Nanobody substitutions against a PqqD family protein

Target, a PqqD family protein from a Xanthomonadales bacterium: MAIGEVNQGGCFELLPGVVWQPLDDGVMLLDTAKGQYFELNPSGSRMFELLLRESSVAAVAERLLIEFDTDLAQLRPDLDALIEELEQAALIRPVRPAESRS

Starting nanobody: QVQLQESGGGLVQAGGSLRLSCAASGRTLSSLGVGWYRQAPGKERELVATIDSYGDPKYADSVRGRFTIARDNAKNTVYLQMNSLNPEDTAVYYCNARGQFLRSAPEDDYWGQGTQVTVSS

Computed backbone of the complex, before any changes:
Amino acid sequence: MAIGEVNQGGCFELLPGVVWQPLDDGVMLLDTAKGQYFELNPSGSRMFELLLRESSVAAVAERLLIEFDTDLAQLRPDLDALIEELEQAALIRPVRPAESRS
Amino acid sequence: QVQLQESGGGLVQAGGSLRLSCAASGRTLSSLGVGWYRQAPGKERELVATIDSYGDPKYADSVRGRFTIARDNAKNTVYLQMNSLNPEDTAVYYCNARGQFLRSAPEDDYWGQGTQVTVSS
């Protein structure tokens, strides 16, 4: 049995009770407390996955610039819009330096 | 929750113009995609125009060149300017708002109640 996967380091995290899984053409998220589910389109899904994995929004943008052969002026507004949509739906929140709250 | 209210519909002669407004309350439209749809009697609702959160419009072929969609974030309102109207444009026009990337279910869009546009020959 492998040790648990390294599953953090992202600049955003899911709120408690929110789960997700990949679909053929996107991502599905479920808010288990409300019984409400959501779908992300393909571009939103990739940005979402990177937000959970990369250490900063800047790092997310760097990855997307490589993957999509686009420029920052187009990409950054898309990324900001996705973050706002996910936050307003109460699906993600920024990762804080929780250890610094002591 | 966003509430949408359409206005500006009415009766107009062919060749005339109308400007529809979709005003939002409860949430800003600045991060949402907004669309106008229309439904004529006995027909399915169809897309007329959309404007994304960046202000980039798209139009159905049947209205391209005649209709213009624009957003005014300061007034939390999206407009549909309709020029060169013809009787085939007669329909109830609905405003719709949705996220650019994320859709929820079962309630994934916000809709207004509609405004009637009637174009007489």

The site combines a target strand (Q36 to L40) with helical surface around G44, M47 and P77 to A89, where hydrophobic side chains lie among acidic ones. The binder's CDR3 runs along the strand, while CDR1 and CDR2 meet the helical surface. Nothing here is measured: structures and binding effects are computational predictions. Numbering is sequential along each chain, not an antibody scheme, and residues are the binder's unless marked as the target's.

Step 1. F101H/L102F/R103I/S104M changes the middle of CDR3. F101 rests on target G44, M47, D78, L82 and E85, and L102 on target F38, L40, E85, L86 and L91. R103 pairs its backbone with target E39, and S104 touches target F38. The set likely disfavors complex formation. No reliable pose emerges, so the cause is unclear.

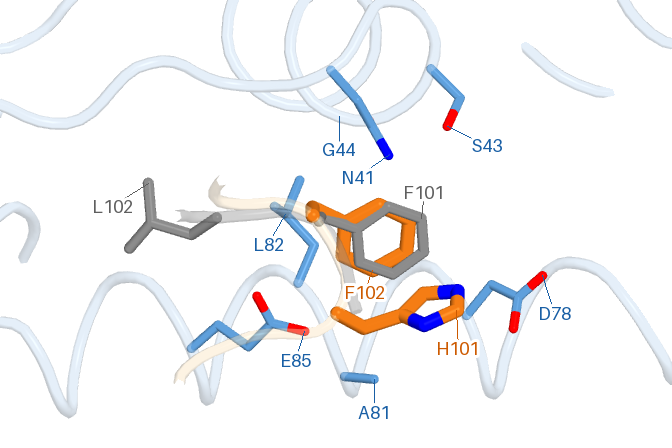
L102F and F101H near target N41, L82 and E85, with old side chains gray, new ones orange and target residues blue. Throughout, dashed lines are the polar contacts of just the one model drawn; the discussion ignores those that don't recur across predictions.

Step 2. R27D/G99N/F101R replaces R27, which hydrogen-bonds to target Q88, G99, which grazes target E85, and the F101 ring. Adding these substitutions is expected to make binding weaker. The pose is uncertain, but arginine may be costly to bury beside target M47 and L82.

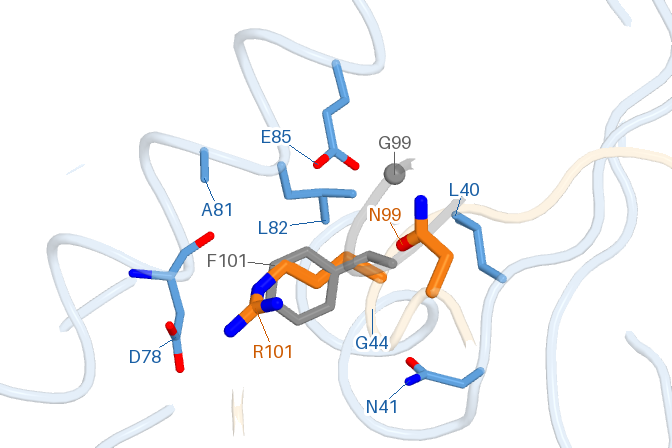
F101R and G99N near target G44, D78 and L82.

Step 3. Y54D/G99S/L102M alters G99, L102 and Y54, which hydrogen-bonds to target P77 and D78. The variant is predicted to bind about as well as the running best. S99 gains a hydrogen bond to target E85, while Q100 and F101 lose their backbone bonds to it. D54 makes no lasting contact, and M102 misses target L86 and L91. Gains and losses may cancel.

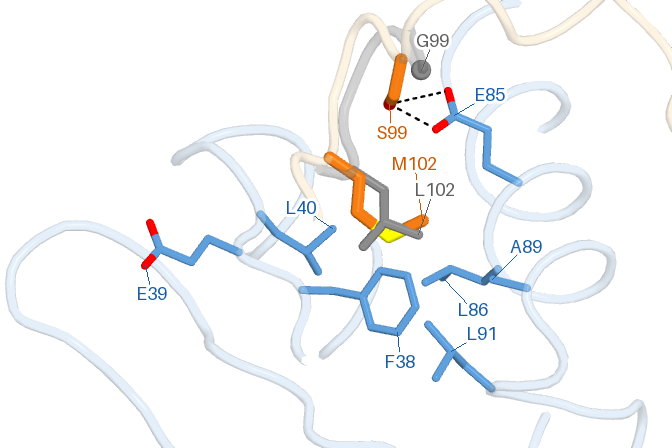
L102M and G99S near target F38, L40 and E85.

Step 4. G99S/Q100P/L102F/A105G includes Q100, whose backbone bonds to target E85, and A105, whose backbone pairs with target Y37. There is reason to expect weaker binding. No dependable pose is found, though proline lacks an amide hydrogen and could distort the loop.

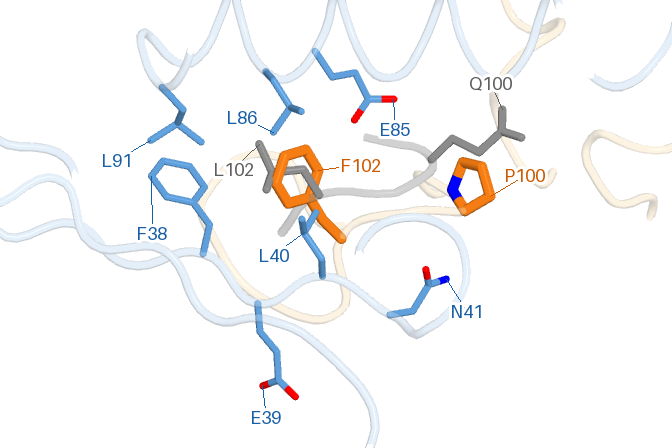
L102F and Q100P near target L40, N41 and E85.

Step 5. R27L/F101H/S104T changes the side chains on target Q88, L82 and F38, respectively. Predicted affinity is similar to that of the running best. With the pose unresolved, contacts cannot explain this, but losing F101 does not always lower the prediction.

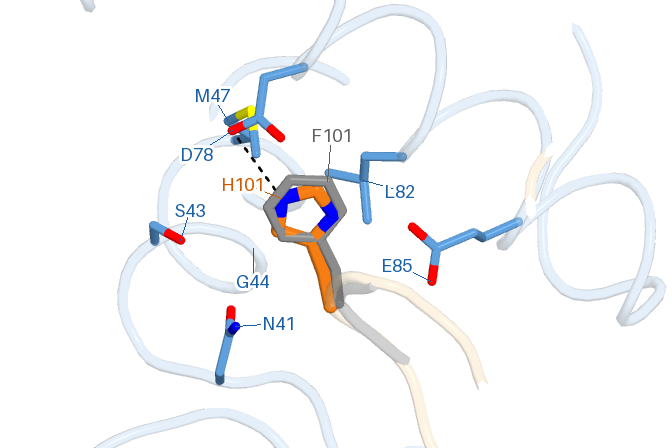
F101H near target G44, M47 and L82.

Step 6. G99E/Q100T/F101G rewrites three consecutive residues touching target E85. The bottom line is poorer predicted binding. The pose is unsettled; plausibly glycine leaves the ring's space empty and E99 repels target E85.

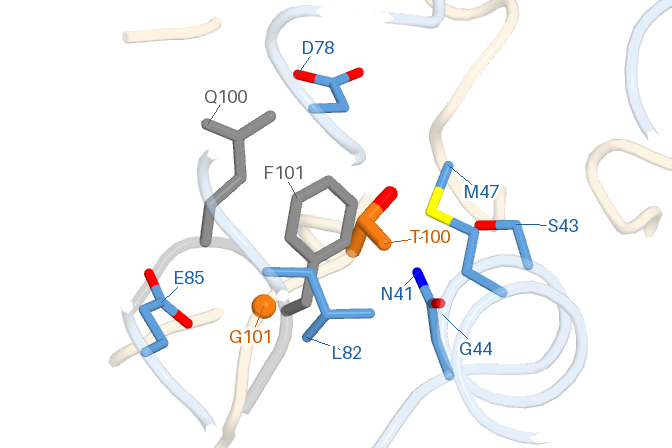
F101G and Q100T near target N41, M47 and E85.

Step 7. S31G/G99I/F101L changes S31, which lies against target E84, along with G99 and F101 beside target E85. This likely disfavors complex formation. Without a trustworthy pose, no single substitution can be blamed.

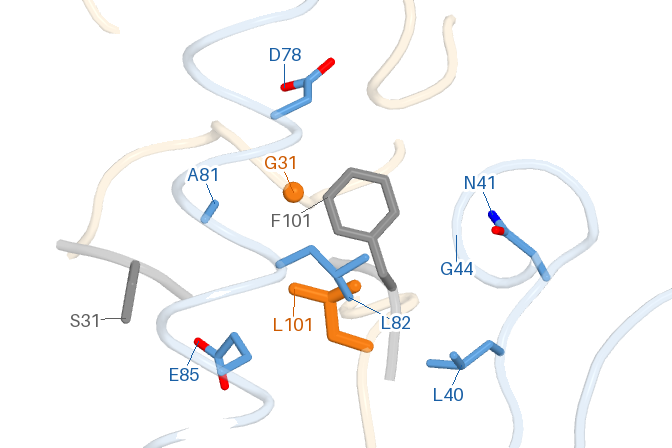
F101L and S31G near target G44, A81 and L82.

Step 8. G99S/L102M/A105G revisits the residues at target E85, L40 and Y37. These substitutions are expected to leave binding about the same. G105 keeps the backbone pairing, S99 bonds to target E85, and T28 and S30 gain bonds to target Q88 and E84. As in step 3, the shorter reach of M102 and the lost backbone bonds to target E85 may offset the gains.

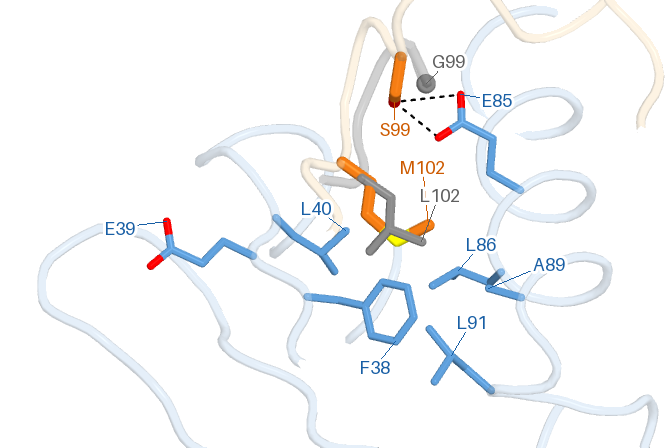
L102M and G99S near target F38, E85 and L86.

Step 9. S31P/G99S/L102Y/R103P alters contacts with target E84, E85, L40 and E39, respectively. The variant is predicted to bind less avidly than the running best. Its placement is uncertain, but P103 cannot donate a backbone hydrogen bond, and Y102 may push a hydroxyl among hydrophobic residues.

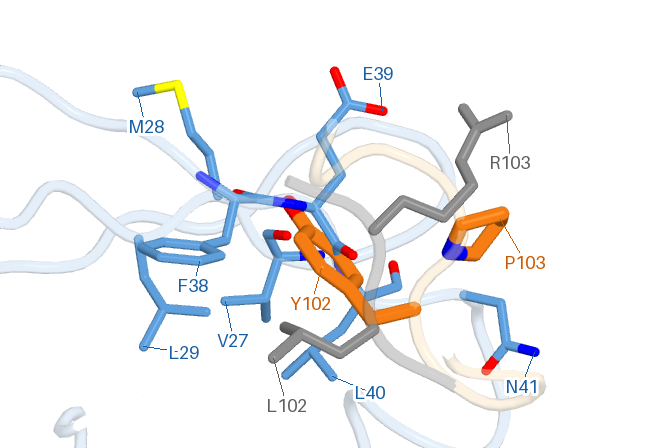
L102Y and R103P, overlaid on the earlier design's pose, near target F38, E39 and L40.

Step 10. T28S/G99S/L102F changes T28, which has no stable contact, G99 at the edge of target E85, and L102 in the hydrophobic patch. There is reason to expect stronger binding, and this becomes the running best. F102 packs against target F38, L40, L86 and L91, and S99 bonds to target E85 as Q100 and F101 release it. R103 gains a salt bridge to target D25, and S104 a backbone bond to target E39. The ring may fill the patch better than the methionine that accompanies S99 in steps 3 and 8, although its effect is not isolated.

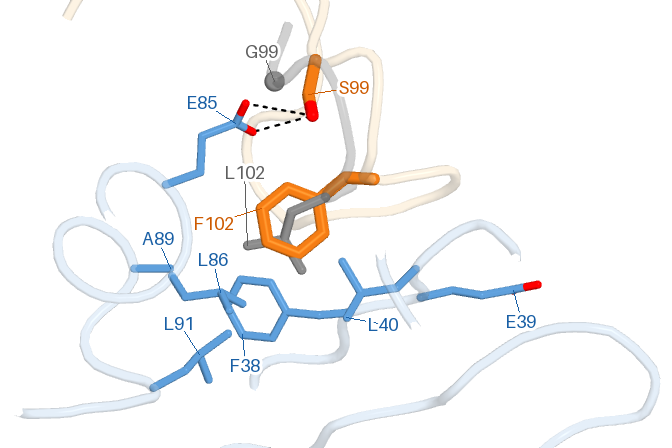
L102F and G99S near target F38, L40, E85 and L91.

Step 11. Y54H/F101L/R103Y/P106V replaces Y54, bonded to target D78; F101, on target G44 and L82; R103, salt-bridged to target D25 and E39; and P106, on target Q36 and F38. Predicted affinity is much lower than that of the running best. No clear pose results, but tyrosine cannot preserve the salt bridges, which may contribute.

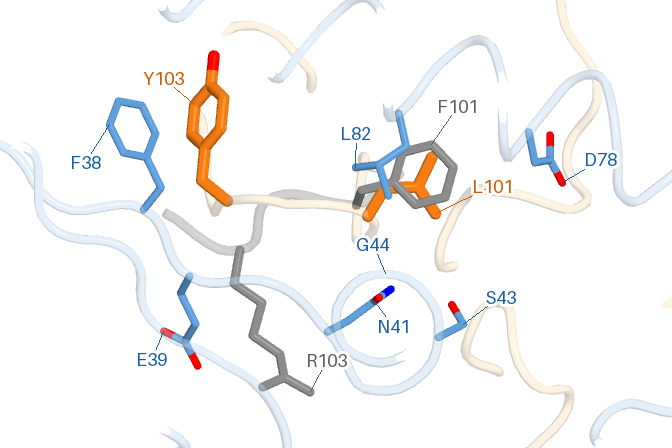
F101L and R103Y near target E39, G44 and L82.

Step 12. S31P/Q100K/S104A changes S31, now grazing target A81; Q100, bonded to target N41 and D78; and S104, backbone-paired with target E39. The bottom line is improved predicted binding, and all three carry forward. K100 forms a salt bridge with target D78, P31 nestles against target A81, E84 and E85, and A104 adds packing on target E39. Complementary charge and a closer fit probably both help.

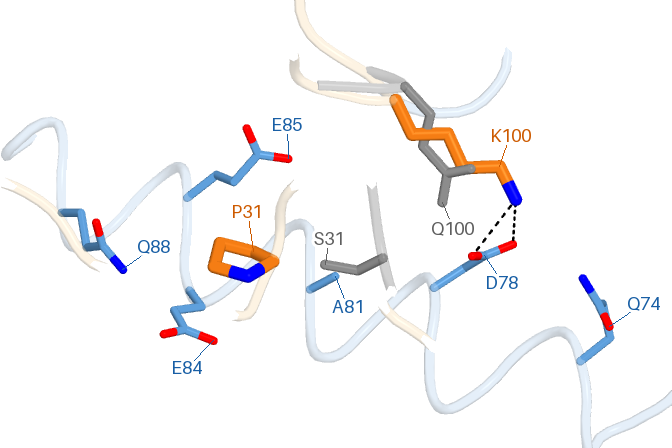
Q100K and S31P near target D78, A81 and E84.

Step 13. L29I/L32Y/D56T changes L32, which now rests on target E85, and two residues without lasting contacts. The set likely disfavors complex formation. Y32 only brushes target E85 and Q88, while I29 and T56 stay clear. R27 and R103 gain packing, so contacts explain the decline poorly.

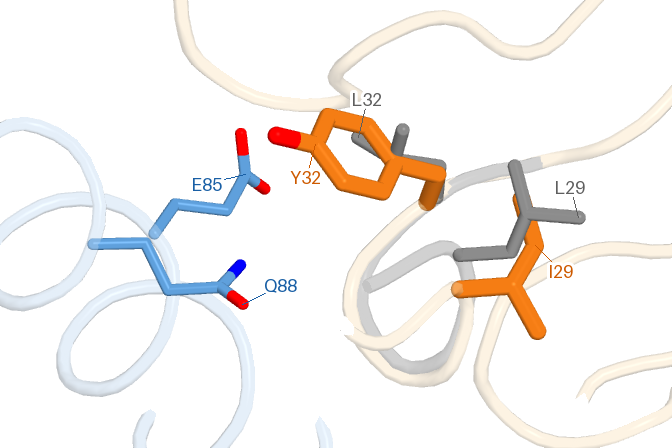
L32Y and L29I near target E85 and Q88.

Step 14. S99R/A104R/P106I replaces small residues contacting target E85, E39 and F38, respectively. These substitutions are expected to make binding much weaker. The pose is unreliable. Despite the acidic surroundings, the arginines may be too bulky here.

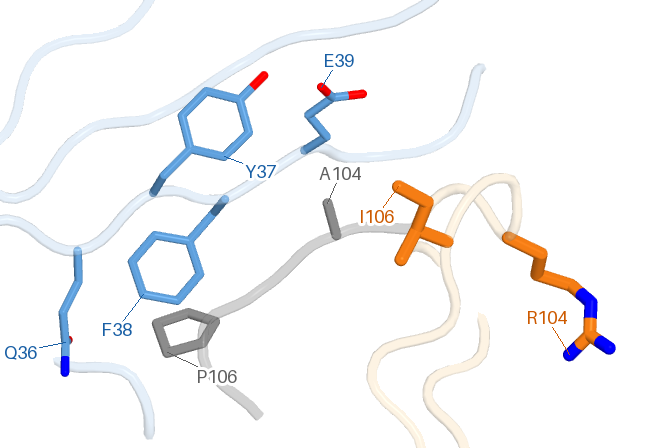
A104R and P106I, overlaid on the earlier design's pose, near target Q36 to E39.

Step 15. S28Y/F101I/A104V alters S28, now backbone-bonded to target Q88, F101 on target M47 and L82, and A104 on target E39. The variant is predicted to bind far less avidly than the running best. No firm pose is available, but branched side chains might crowd CDR3 against the strand.

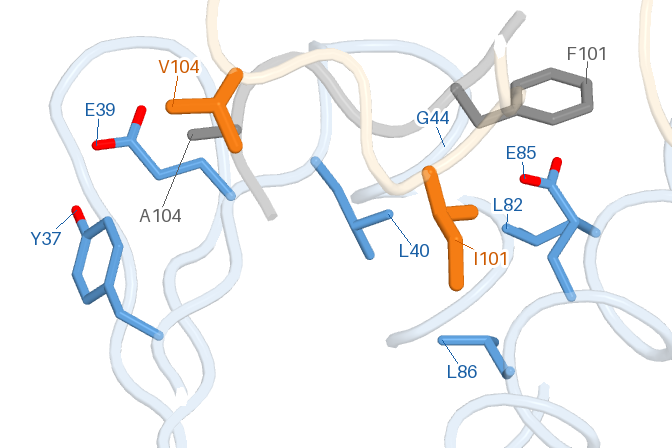
F101I and A104V, overlaid on the earlier design's pose, near target E39, L40 and L82.

Step 16. F101D/F102Y/R103H/P106Q changes both rings in the hydrophobic patches, the salt-bridging arginine and the proline on target F38. There is reason to expect much weaker binding. The pose is undetermined, though an aspartate near target D78 and weaker charge pairing at 103 are plausible costs.

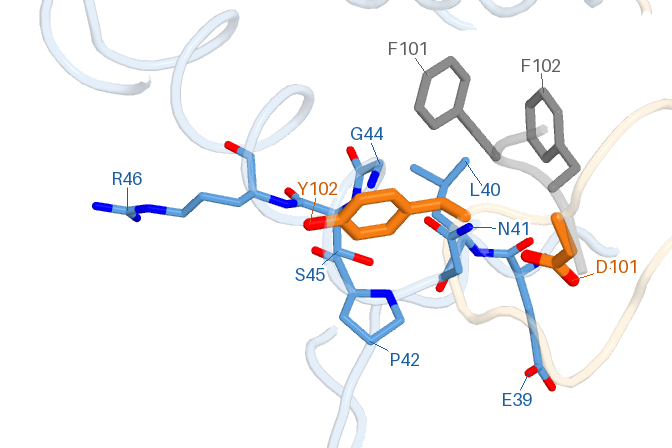
F102Y and F101D, overlaid on the earlier design's pose, near target L40, N41 and G44.

Step 17. V34L/D56T/F101V/F102M changes two non-contacting residues and the rings on target L82 and L86. Predicted affinity is far below that of the running best. No convincing pose emerges; losing both rings may leave the patches underfilled.

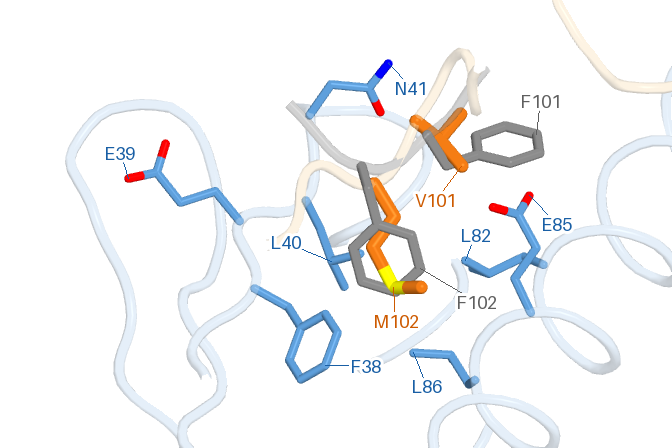
F101V and F102M near target F38, L40, L82 and L86.

Step 18. L32Y/S53I/A105G/D108A changes L32 on target E85, A105, now on target F38, and two residues without stable contacts. The bottom line is improved predicted binding, and all four are kept. Y32 packs against target E85, I53 skims target P77, D78 and A81, and G105 lightly touches target Y37 and F38. E107 gains packing on target F38. A108 makes no contact, but removing an acid may suit this acidic site. L32Y also appears in step 13, so it is no assured gain alone.

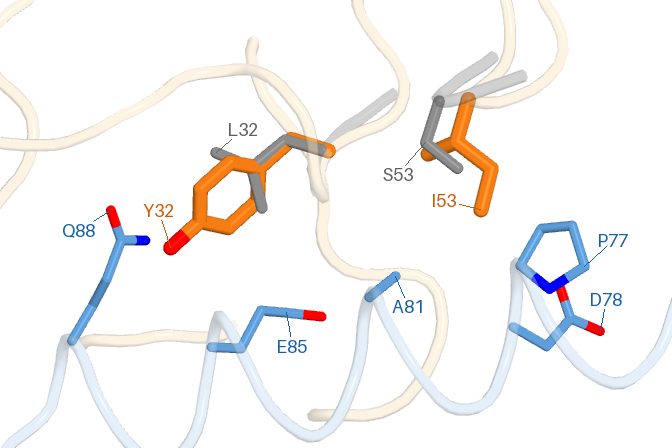
L32Y and S53I near target D78, A81 and E85.

The best design overall combines steps 10, 12 and 18. Its modelled interface is confident, and it is predicted to bind far better than the start.

Final nanobody: QVQLQESGGGLVQAGGSLRLSCAASGRSLSPYGVGWYRQAPGKERELVATIDIYGDPKYADSVRGRFTIARDNAKNTVYLQMNSLNPEDTAVYYCNARSKFFRAGPEADYWGQGTQVTVSS

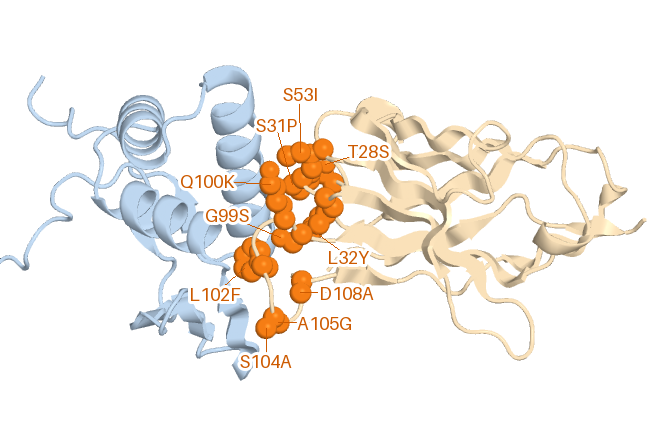
The final complex, with the target pale blue, the binder pale orange and side chains that differ from the start as orange spheres.

The predictions favor a CDR3 with phenylalanines at 101, against target G44, M47 and L82, and at 102, against target F38, L40, L86 and L91. They favor backbone pairing with target E39 and N41, lysine at 100 for target D78, and arginine at 103 for target D25 and E39. Small residues suit 99, where serine bonds to target E85, and 104 and 105, followed by P106 on target F38. At the rim, P31 and Y32 pack around target E85, Y54 bonds to target D78, and R27, S28 and S30 bond to target Q88 or E84.

The predictions argue against replacing F101, proline at 100 or 103, tyrosine at 102, and large side chains at 99 or 104. Extra acids also look unpromising, and E107 already lies close to target E85. Because substitutions always come in groups, these preferences are inferences from combinations.